Nanobody substitutions against a Klebsiella pneumoniae zinc-binding dehydrogenase

Target, a zinc-binding dehydrogenase from Klebsiella pneumoniae (possibly a single domain): LVAHKPRTLGNASTAALPLTAITAWELLFHRLGVEEGGNAGDTLLIVGAAGGVGSILTQLASKLTAMTVIGTASRPESQQWVREAGAHHVIDHSKPLADELARIGITSVTHVASLTNT

Starting nanobody (both chains numbered sequentially): QVQLQESGGGLEQAGDSLRLSCAASGLTVSTVDIGWFRQAPGKEREFVAYIFSIGGMTYYTNSVKGRFTISRDNAKNTVYLQMNSLKPEDTAVYYCARNPPGGTLDRPEHYDYWGQGTQVTVSS

Predicted structure:
């Protein structure tokens, strides 16, 4: 349940806990309102999925929810990294995203996380 | 060749502790996600505990949270499940398994390599 995030992380490991992991958790479950184990049939698009926050968000979404996770990256090695992080689909954000989504057969996206200020 | 081998099961009394081991070969435990499942007689396999390949993140089913701890020892290429305050309800065959990218942590059909299991029996 929500209230059982380990308190020891707040005291003993606060300086050691990666900010990127906290950011990804808050984005997924608080900002986007996604439910643990939930959201079957929903689709999450993560723009900039190869970055620090993006790769953790991809892992959390794919492991802890029933959503289809689409990550974006523009270079082959970054695309492979996004697949290894658990994205079900990877598309190229150097191209129009609508065209890339159509290419993989996705007609609508229910949640978007944009991790770059572009 | 990937192989996972559980060990450490046995007969315990309620309140006792037991540590299970999941020794791996053909994969490196520090680079993969590993989950523990258990299956009581006549029931489906149920998720118990999970360790992410990222930085020691762990996740537990509610019935074991606070009592069980999953960890890994990279030098021995082994994942452990420390089970404290055992209850008769913990009686089951315990399995470790690897969760490939894209699979959810709580669904056994999403795991691709499984150990053969080790029996844990807890008597009152």
């Amino acid at each position: 349940l929500v209230a059982h995030k380990p308190r020891t992380l707040g005291n003993a490991s606060t300086a050691a806990l990666p900010l990127t992991a906290i950011t990804a958790w808050e984005l997924l479950f608080h900002r986007l309102g996604v439910e643990e184990g939930g959201n079957a049939g929903d689709t999450l698009l993560i723009v900039g999925a190869a970055g620090g926050v993006g790769s953790i968000l991809t892992q959390l979404a794919s492991k802890l929810t029933a959503m289809t996770v689409i990550g974006t990256a523009s270079r082959p090695e970054s695309q492979q990294w996004v697949r290894e992080a658990g994205a079900h689909h990877v598309i190229d954000h150097s191209k129009p995203l609508a065209d890339e989504l159509a290419r993989i057969g996705i007609t609508s996206v229910t949640h978007v996380a944009s991790l770059t200020n572009t | 060749q990937v192989q996972l081998q559980e060990s450490g099961g046995g007969l315990e009394q309620a309140g006792d502790s037991l540590r299970l081991s999941c020794a791996a070969s053909g994969l490196t435990v520090s680079t993969v996600d590993i989950g523990w499942f258990r299956q009581a007689p006549g029931k489906e396999r149920e998720f118990v505990a999970y360790i992410f390949s990222i930085g020691g993140m762990t996740y537990y089913t509610n019935s074991v949270k606070g009592r069980f701890t999953i960890s890994r020892d990279n030098a021995k290429n082994t994942v452990y499940l420390q089970m404290n305050s055992l209850k008769p309800e913990d009686t089951a065959v315990y399995y470790c398994a690897r969760n490939p990218p894209g699979g959810t942590l709580d669904r056994p059909e999403h795991y691709d390599y499984w150990g053969q299991g080790t029996q844990v029996t807890v008597s009152s």

All structures and binding outcomes here were computed, and none was measured.

1. Candidate T58A/D106Y — predicted effect: favorable for binding. Neither position had held a consistent contact before. In CDR2, Ala58 formed a backbone hydrogen bond with the target's Ser13. In CDR3, Tyr106 lay against target Gly37 and Leu64 and hydrogen-bonded to the Leu64 backbone, a plausible fit for a large ring with a polar tip. The binder's Asn99 also gained a hydrogen bond to target Lys63. Both substitutions were carried forward as the parent sequence.

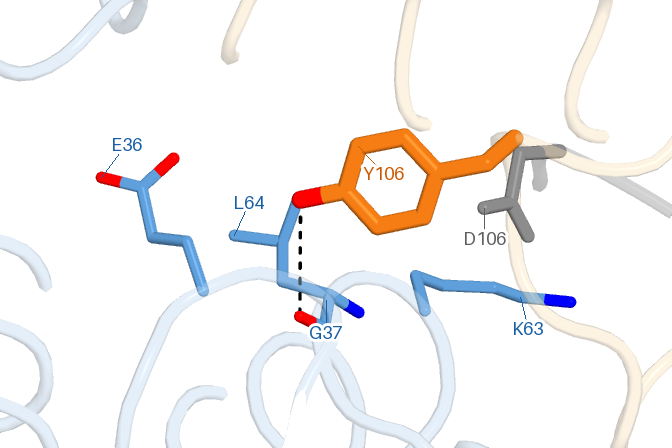
D106Y near target Glu36, Gly37, Lys63 and Leu64, with the old side chain gray, the new one orange and the target's residues blue. In every panel, a dashed line is a polar contact in that particular model; only those that persist from model to model count as bonds in the text.

2. The M57L/T104Y variant's predicted grip on the target was far looser than before. Met57 in CDR2 had reached target Leu17, Ile56 and Leu60, whereas the shorter, branched leucine kept only Leu17. Tyr104 in CDR3 added contacts around target Gly37 and Lys63, but the binder's Phe52 and Ile54 both lost target Gln59. The weakened CDR2 packing may have outweighed those gains, and the parent sequence stayed.

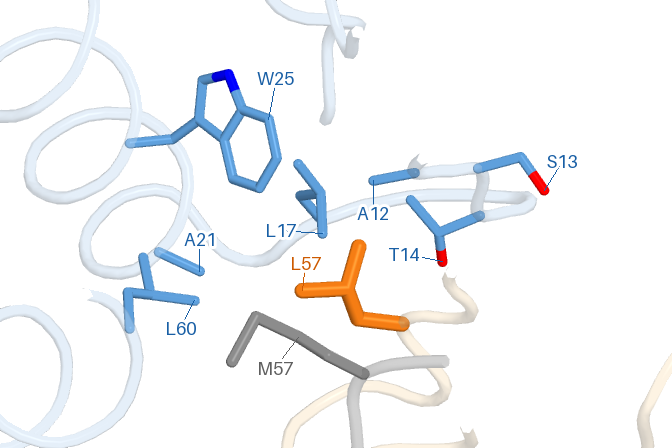
M57L among target Leu17, Ala21, Trp25 and Leu60.

3. Introduced into the binder, N99D/T104N gave a predicted affinity that was severely compromised. In CDR3, Asp99 replaced asparagine's hydrogen bond to target Lys63 with a salt bridge, while Asn104 only grazed the target, as threonine had. The contacts did not explain the drop, though burying a charge can cost more than pairing it returns. Neither substitution was kept.

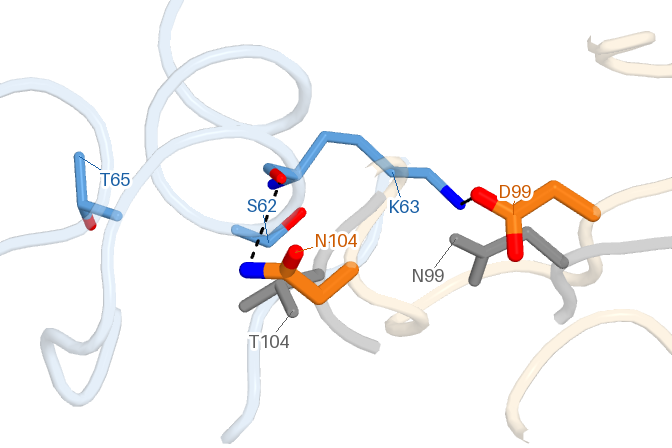
N99D and T104N beside target Ser62, Lys63 and Thr65.

4. Against the target, P100N/T104Y made for a worse binder in the prediction. Asn100 retained proline's backbone hydrogen bond to target Lys63. Tyr104 again spread over target Gly37, Lys63, Leu64 and Thr65, but the binder's Tyr106 lost its packing against Leu64. The tyrosines may have competed for one patch, or CDR3 may have missed proline's stiffness. The parent sequence was retained.

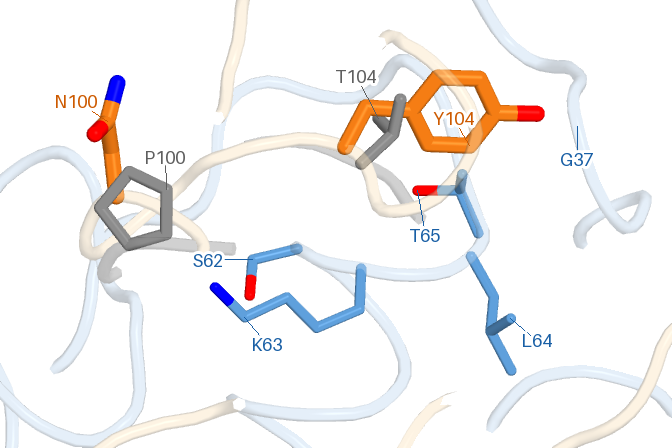
P100N and T104Y with target Gly37, Lys63, Leu64 and Thr65.

5. Model output for A58K/Y106D: impaired binding to the target. Lys58 lost the backbone bond to target Ser13, and the restored Asp106 gave up all of tyrosine's contacts with target Gly37 and Leu64. The binder's Asn99 also lost its bond to Lys63. This largely undid the first candidate's contacts, again without separating the two positions, and the candidate was dropped.

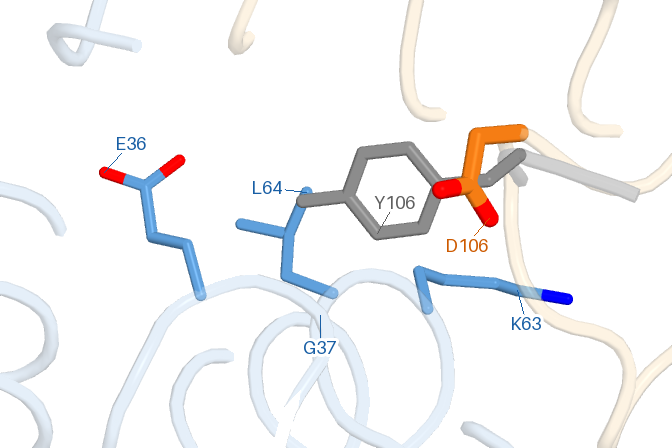
Y106D near target Glu36, Gly37, Lys63 and Leu64.

6. Candidate P100N/L105I — predicted effect: unfavorable for binding. Both CDR3 positions kept their backbone bonds to target Lys63, and Ile105 rested against Lys63 and Leu64 just as leucine had, so the contacts offered no explanation. P100N had now appeared in two setbacks, hinting that proline helped hold the loop's shape. The parent sequence stood.

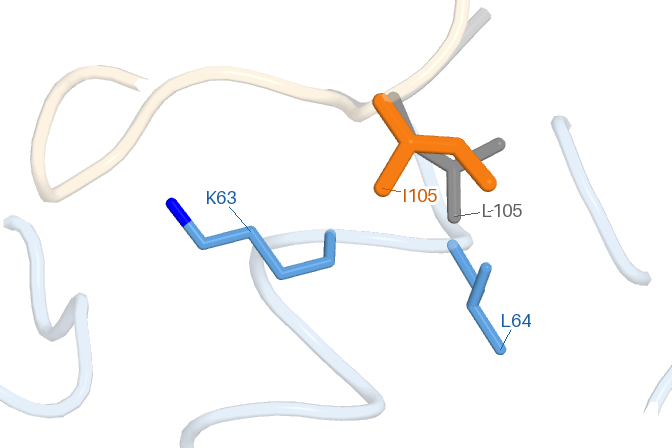
L105I beside target Lys63 and Leu64.

7. The A58S/L105E variant's modelled grip on the target was much looser than before, and it could not be placed reliably. In the parent sequence, Ala58 had bonded to the backbone of target Ser13, and Leu105 had covered target Lys63 and Leu64. Glutamate probably suited that greasy contact poorly despite the nearby lysine, although serine's share was unknown. Both were discarded.

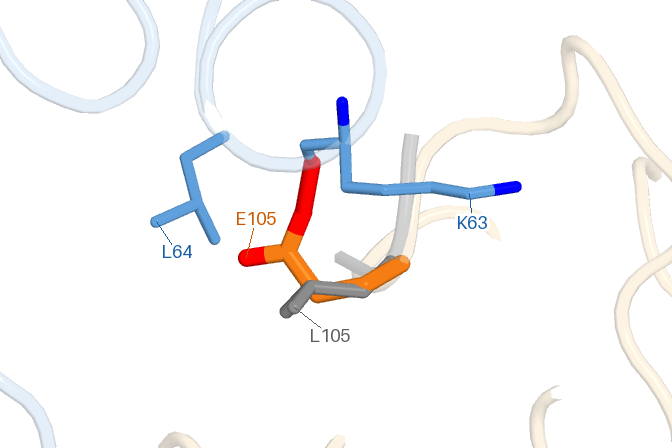
L105E with target Lys63 and Leu64.

8. Introduced into the binder, F52L/I54L gave a computed affinity that was badly compromised, with no dependable binding position. In CDR2, Phe52 had leaned on target Gln59 and Lys63, and Ile54 on Gln59 and Trp81. Both replacements were still hydrophobic, which suggested that shape mattered here as well as greasiness. The parent sequence remained.

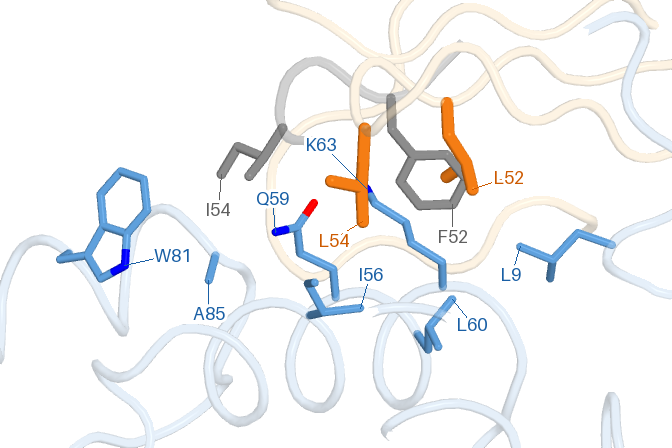
F52L and I54L near target Gln59, Leu60, Lys63 and Trp81.

9. Against the target, F52V/I54Q was predicted to make for a far worse binder, and its placement was uncertain. Valine offered much less surface than the ring that had met target Gln59 and Lys63, while glutamine put a polar amide where isoleucine had touched target Trp81. Either could have undermined the packing against this helix, and neither was kept.

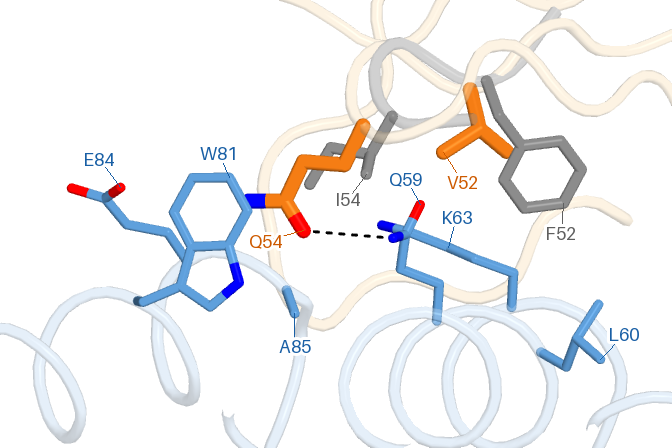
F52V and I54Q near target Gln59, Leu60, Lys63 and Trp81.

10. Model output for G103H/L105D: greatly impaired binding to the target. No trustworthy complex emerged. Gly103 and Leu105 had both bonded to target Lys63 through their backbones, with leucine also covering Leu64. Histidine may have crowded the CDR3 turn, and aspartate was a second acidic replacement for a hydrophobic contact at 105. The candidate was set aside.

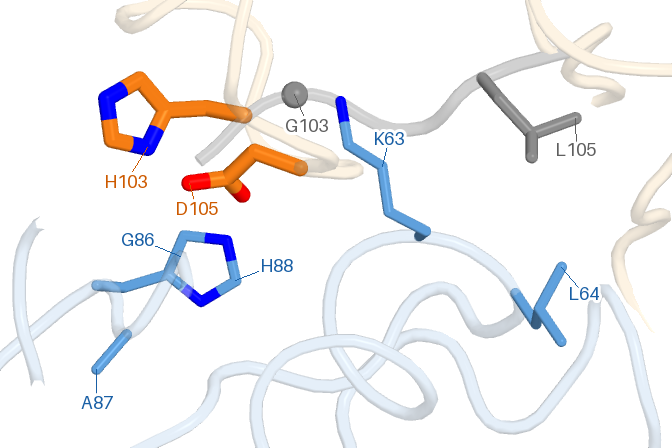
G103H and L105D with target Lys63, Leu64 and His88.

11. Candidate F52I/Y59F — predicted effect: strongly unfavorable for binding. Its position on the target was unresolved. Tyr59 in CDR2 had touched target Asn11, Ala12 and Leu64 and hydrogen-bonded to Glu36, using a hydroxyl that phenylalanine lacks. Losing the ring at binder position 52 could equally have been responsible. The parent sequence was unchanged.

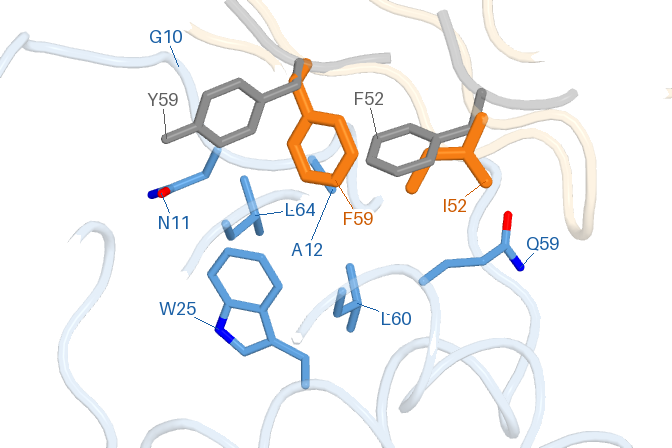
F52I and Y59F among target Asn11, Ala12, Gln59, Leu60 and Leu64.

12. The G55V/L105I variant's predicted grip on the target was tighter than before. Gly55 in CDR2 had only brushed target Pro18, whereas valine reached target Ile56, making a hydrophobic pairing. Ile105 preserved leucine's contacts, while the binder's Phe52 lost target Gln59 and Met57 lost Leu60. Valine was the likelier contributor, since L105I had also appeared in a setback, but it was never tested alone. This candidate became the parent sequence.

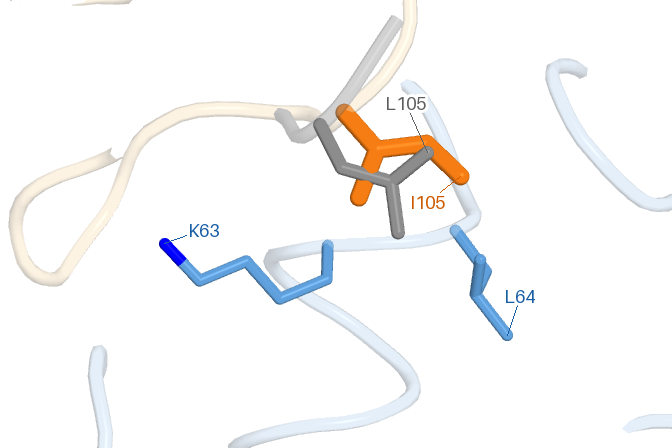
L105I next to target Lys63 and Leu64.

13. Introduced into the binder, G103D/Y106H gave an expected affinity that was sharply compromised. Asp103 kept the backbone bond to target Lys63, but the smaller, more polar His106 held none of tyrosine's contacts with target Gly37 and Leu64. As with aspartate at 106, losing that patch was a plausible cause, though replacing glycine may also have hurt. Neither change was adopted.

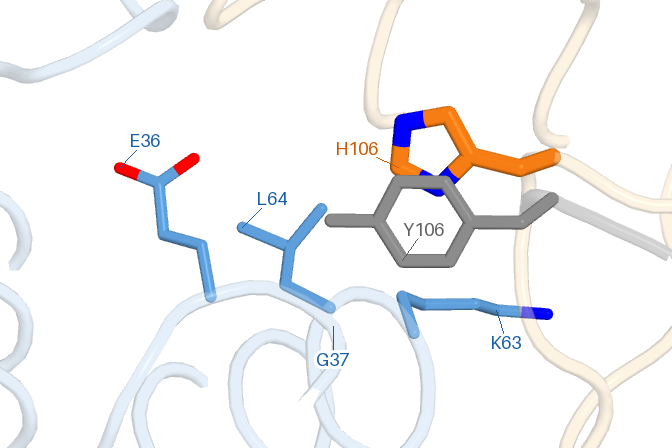
Y106H near target Glu36, Gly37, Lys63 and Leu64.

14. Against the target, P101D/G102P made for a much worse binder in the model, with no convincing docked arrangement. In CDR3, Pro101 had rested on target Glu84, and the Gly102 backbone had bonded to target His88. Aspartate could have repelled Glu84, while proline restricts the backbone and lacks an amide hydrogen to donate. The parent sequence was kept.

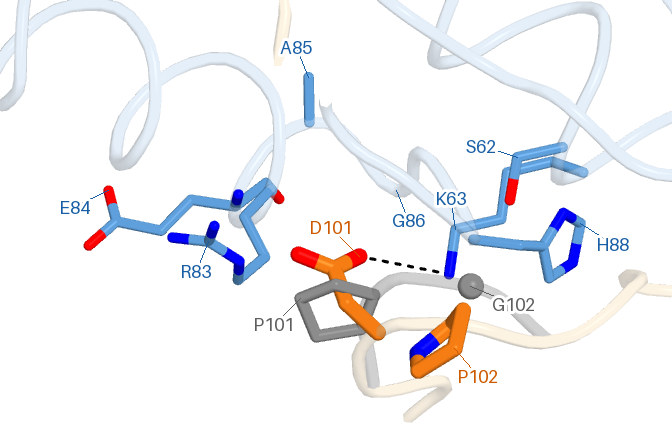
P101D and G102P near target Lys63, Glu84 and His88.

15. Model output for F52Y/G56R: heavily impaired binding to the target. The complex could not be modelled with confidence. Phe52 had been nestled against target Leu60, Lys63 and Leu64, while the binder's Gly56 had no lasting contact. A hydroxyl may have been unwelcome among those leucines, or arginine may have disrupted the CDR2 turn. Both were rejected.

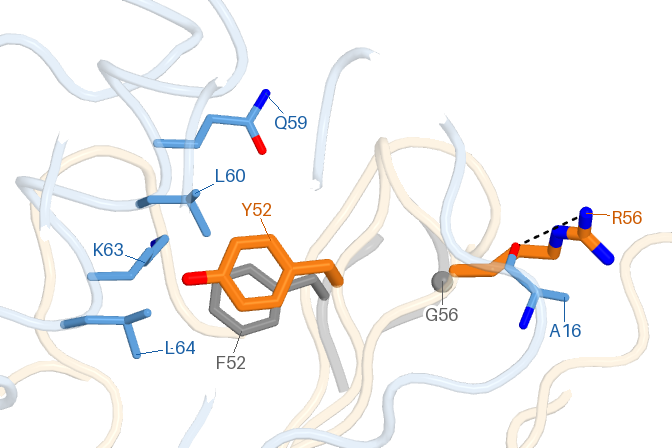
F52Y and G56R with target Ala16, Leu60, Lys63 and Leu64.

16. Candidate P101G/G103Q — predicted effect: unfavorable for binding. Gly101 lost proline's contact with target Glu84, and Gln103 lost the backbone bond to target Lys63. The binder's Asn99 and Pro100 also released that lysine, while Asp33 and Tyr50 engaged it. The CDR3 loop appeared to have rearranged, and the parent sequence stayed.

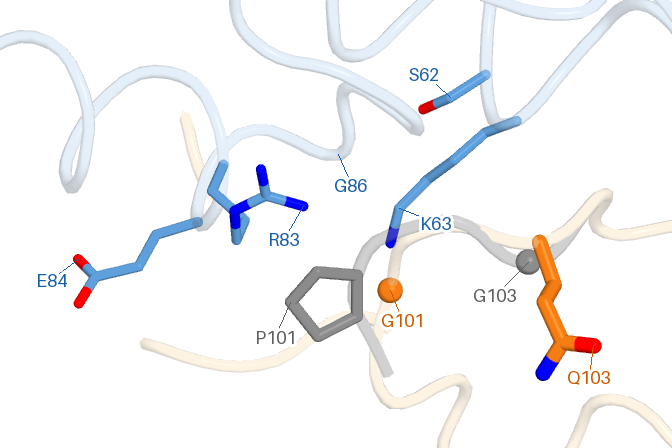
P101G and G103Q near target Ser62, Lys63 and Glu84.

17. The G56L/A58T variant's computed grip on the target was about the same as before. Leu56 only skimmed target Ala16 and Leu17. Thr58 formed the backbone bond to target Ser13, which Ala58 by then scarcely reached, so that bond did not require alanine. The binder's Met57 regained target Leu60 as Val55 lost target Ile56, perhaps an even trade. The candidate was not carried forward.

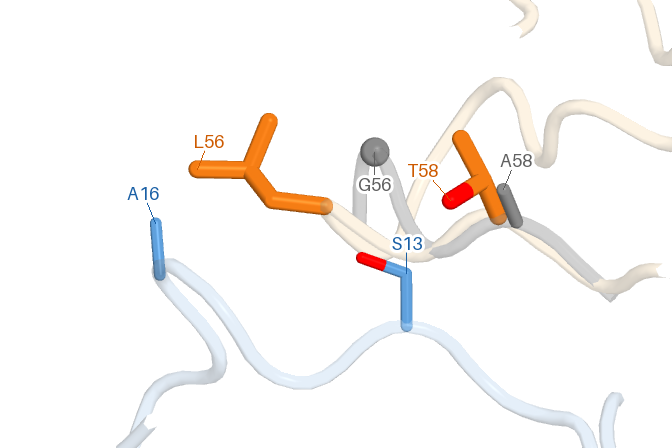
G56L and A58T beside target Ser13 and Ala16.

18. Introduced into the binder, T104R/I105L gave a predicted affinity that was greatly compromised. Unlike the lightly engaged threonine, Arg104 bonded to the backbone of target Thr65, Ala66 and Met67, while Leu105 matched isoleucine's contacts. However, the binder's Asn99 lost its bond to target Lys63, and Tyr106 its bond to Leu64. Arginine may have pulled CDR3 out of position, and the parent sequence was retained.

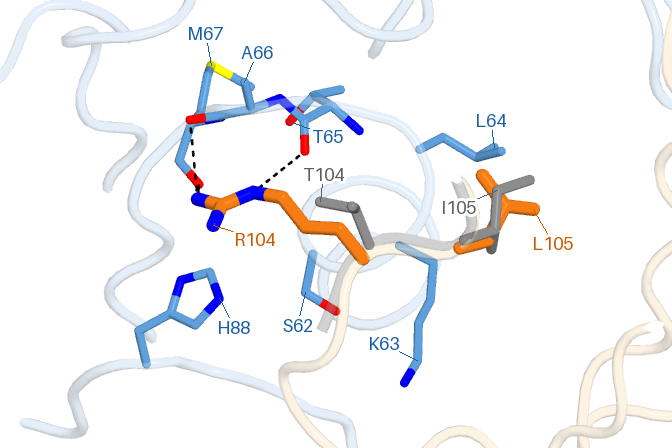
T104R and I105L along target Lys63, Leu64, Thr65, Ala66 and Met67.

Candidate 12 was the best overall, carrying G55V, T58A, L105I and D106Y. It was predicted to bind far better than the starting nanobody, with moderate confidence in its interface.

Final sequence: QVQLQESGGGLEQAGDSLRLSCAASGLTVSTVDIGWFRQAPGKEREFVAYIFSIVGMAYYTNSVKGRFTISRDNAKNTVYLQMNSLKPEDTAVYYCARNPPGGTIYRPEHYDYWGQGTQVTVSS

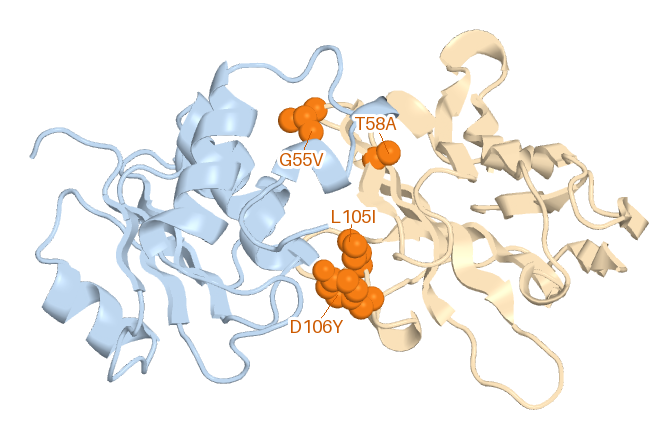
The whole final complex, with the target pale blue, the binder pale orange and the side chains that differ from the start as orange spheres.

The predictions favored a binder built around the target helix carrying Ile56, Gln59, Leu60, Lys63 and Leu64. In CDR2, that meant hydrophobic side chains of suitable shape: Phe52 against Leu60, Lys63 and Leu64, Ile54 against Gln59, Val55 against Ile56, and a long, flexible Met57 reaching Trp25. Tyr59 added a hydrogen bond to target Glu36, while binder position 58 accommodated alanine or threonine.

In CDR3, they favored neutral hydrogen bonds to target Lys63, from Asn99 and the backbones of Pro100, Gly103 and Ile105. The proline and glycine run from 100 to 103 probably shaped this loop, which also met target Glu84 and His88. Position 105 suited isoleucine or leucine, and 106 suited a tyrosine covering target Gly37 and Leu64.

Because substitutions came in pairs, the cautions are inferences. The predictions argued against replacing Phe52, disturbing those prolines and glycines, putting an acid at 105, or adding bulk at 104, where extra contacts came with losses elsewhere. They also gave no support to pursuing a salt bridge with target Lys63: every candidate that gained one, through the binder's Asp33 or Asp99, was predicted to bind worse.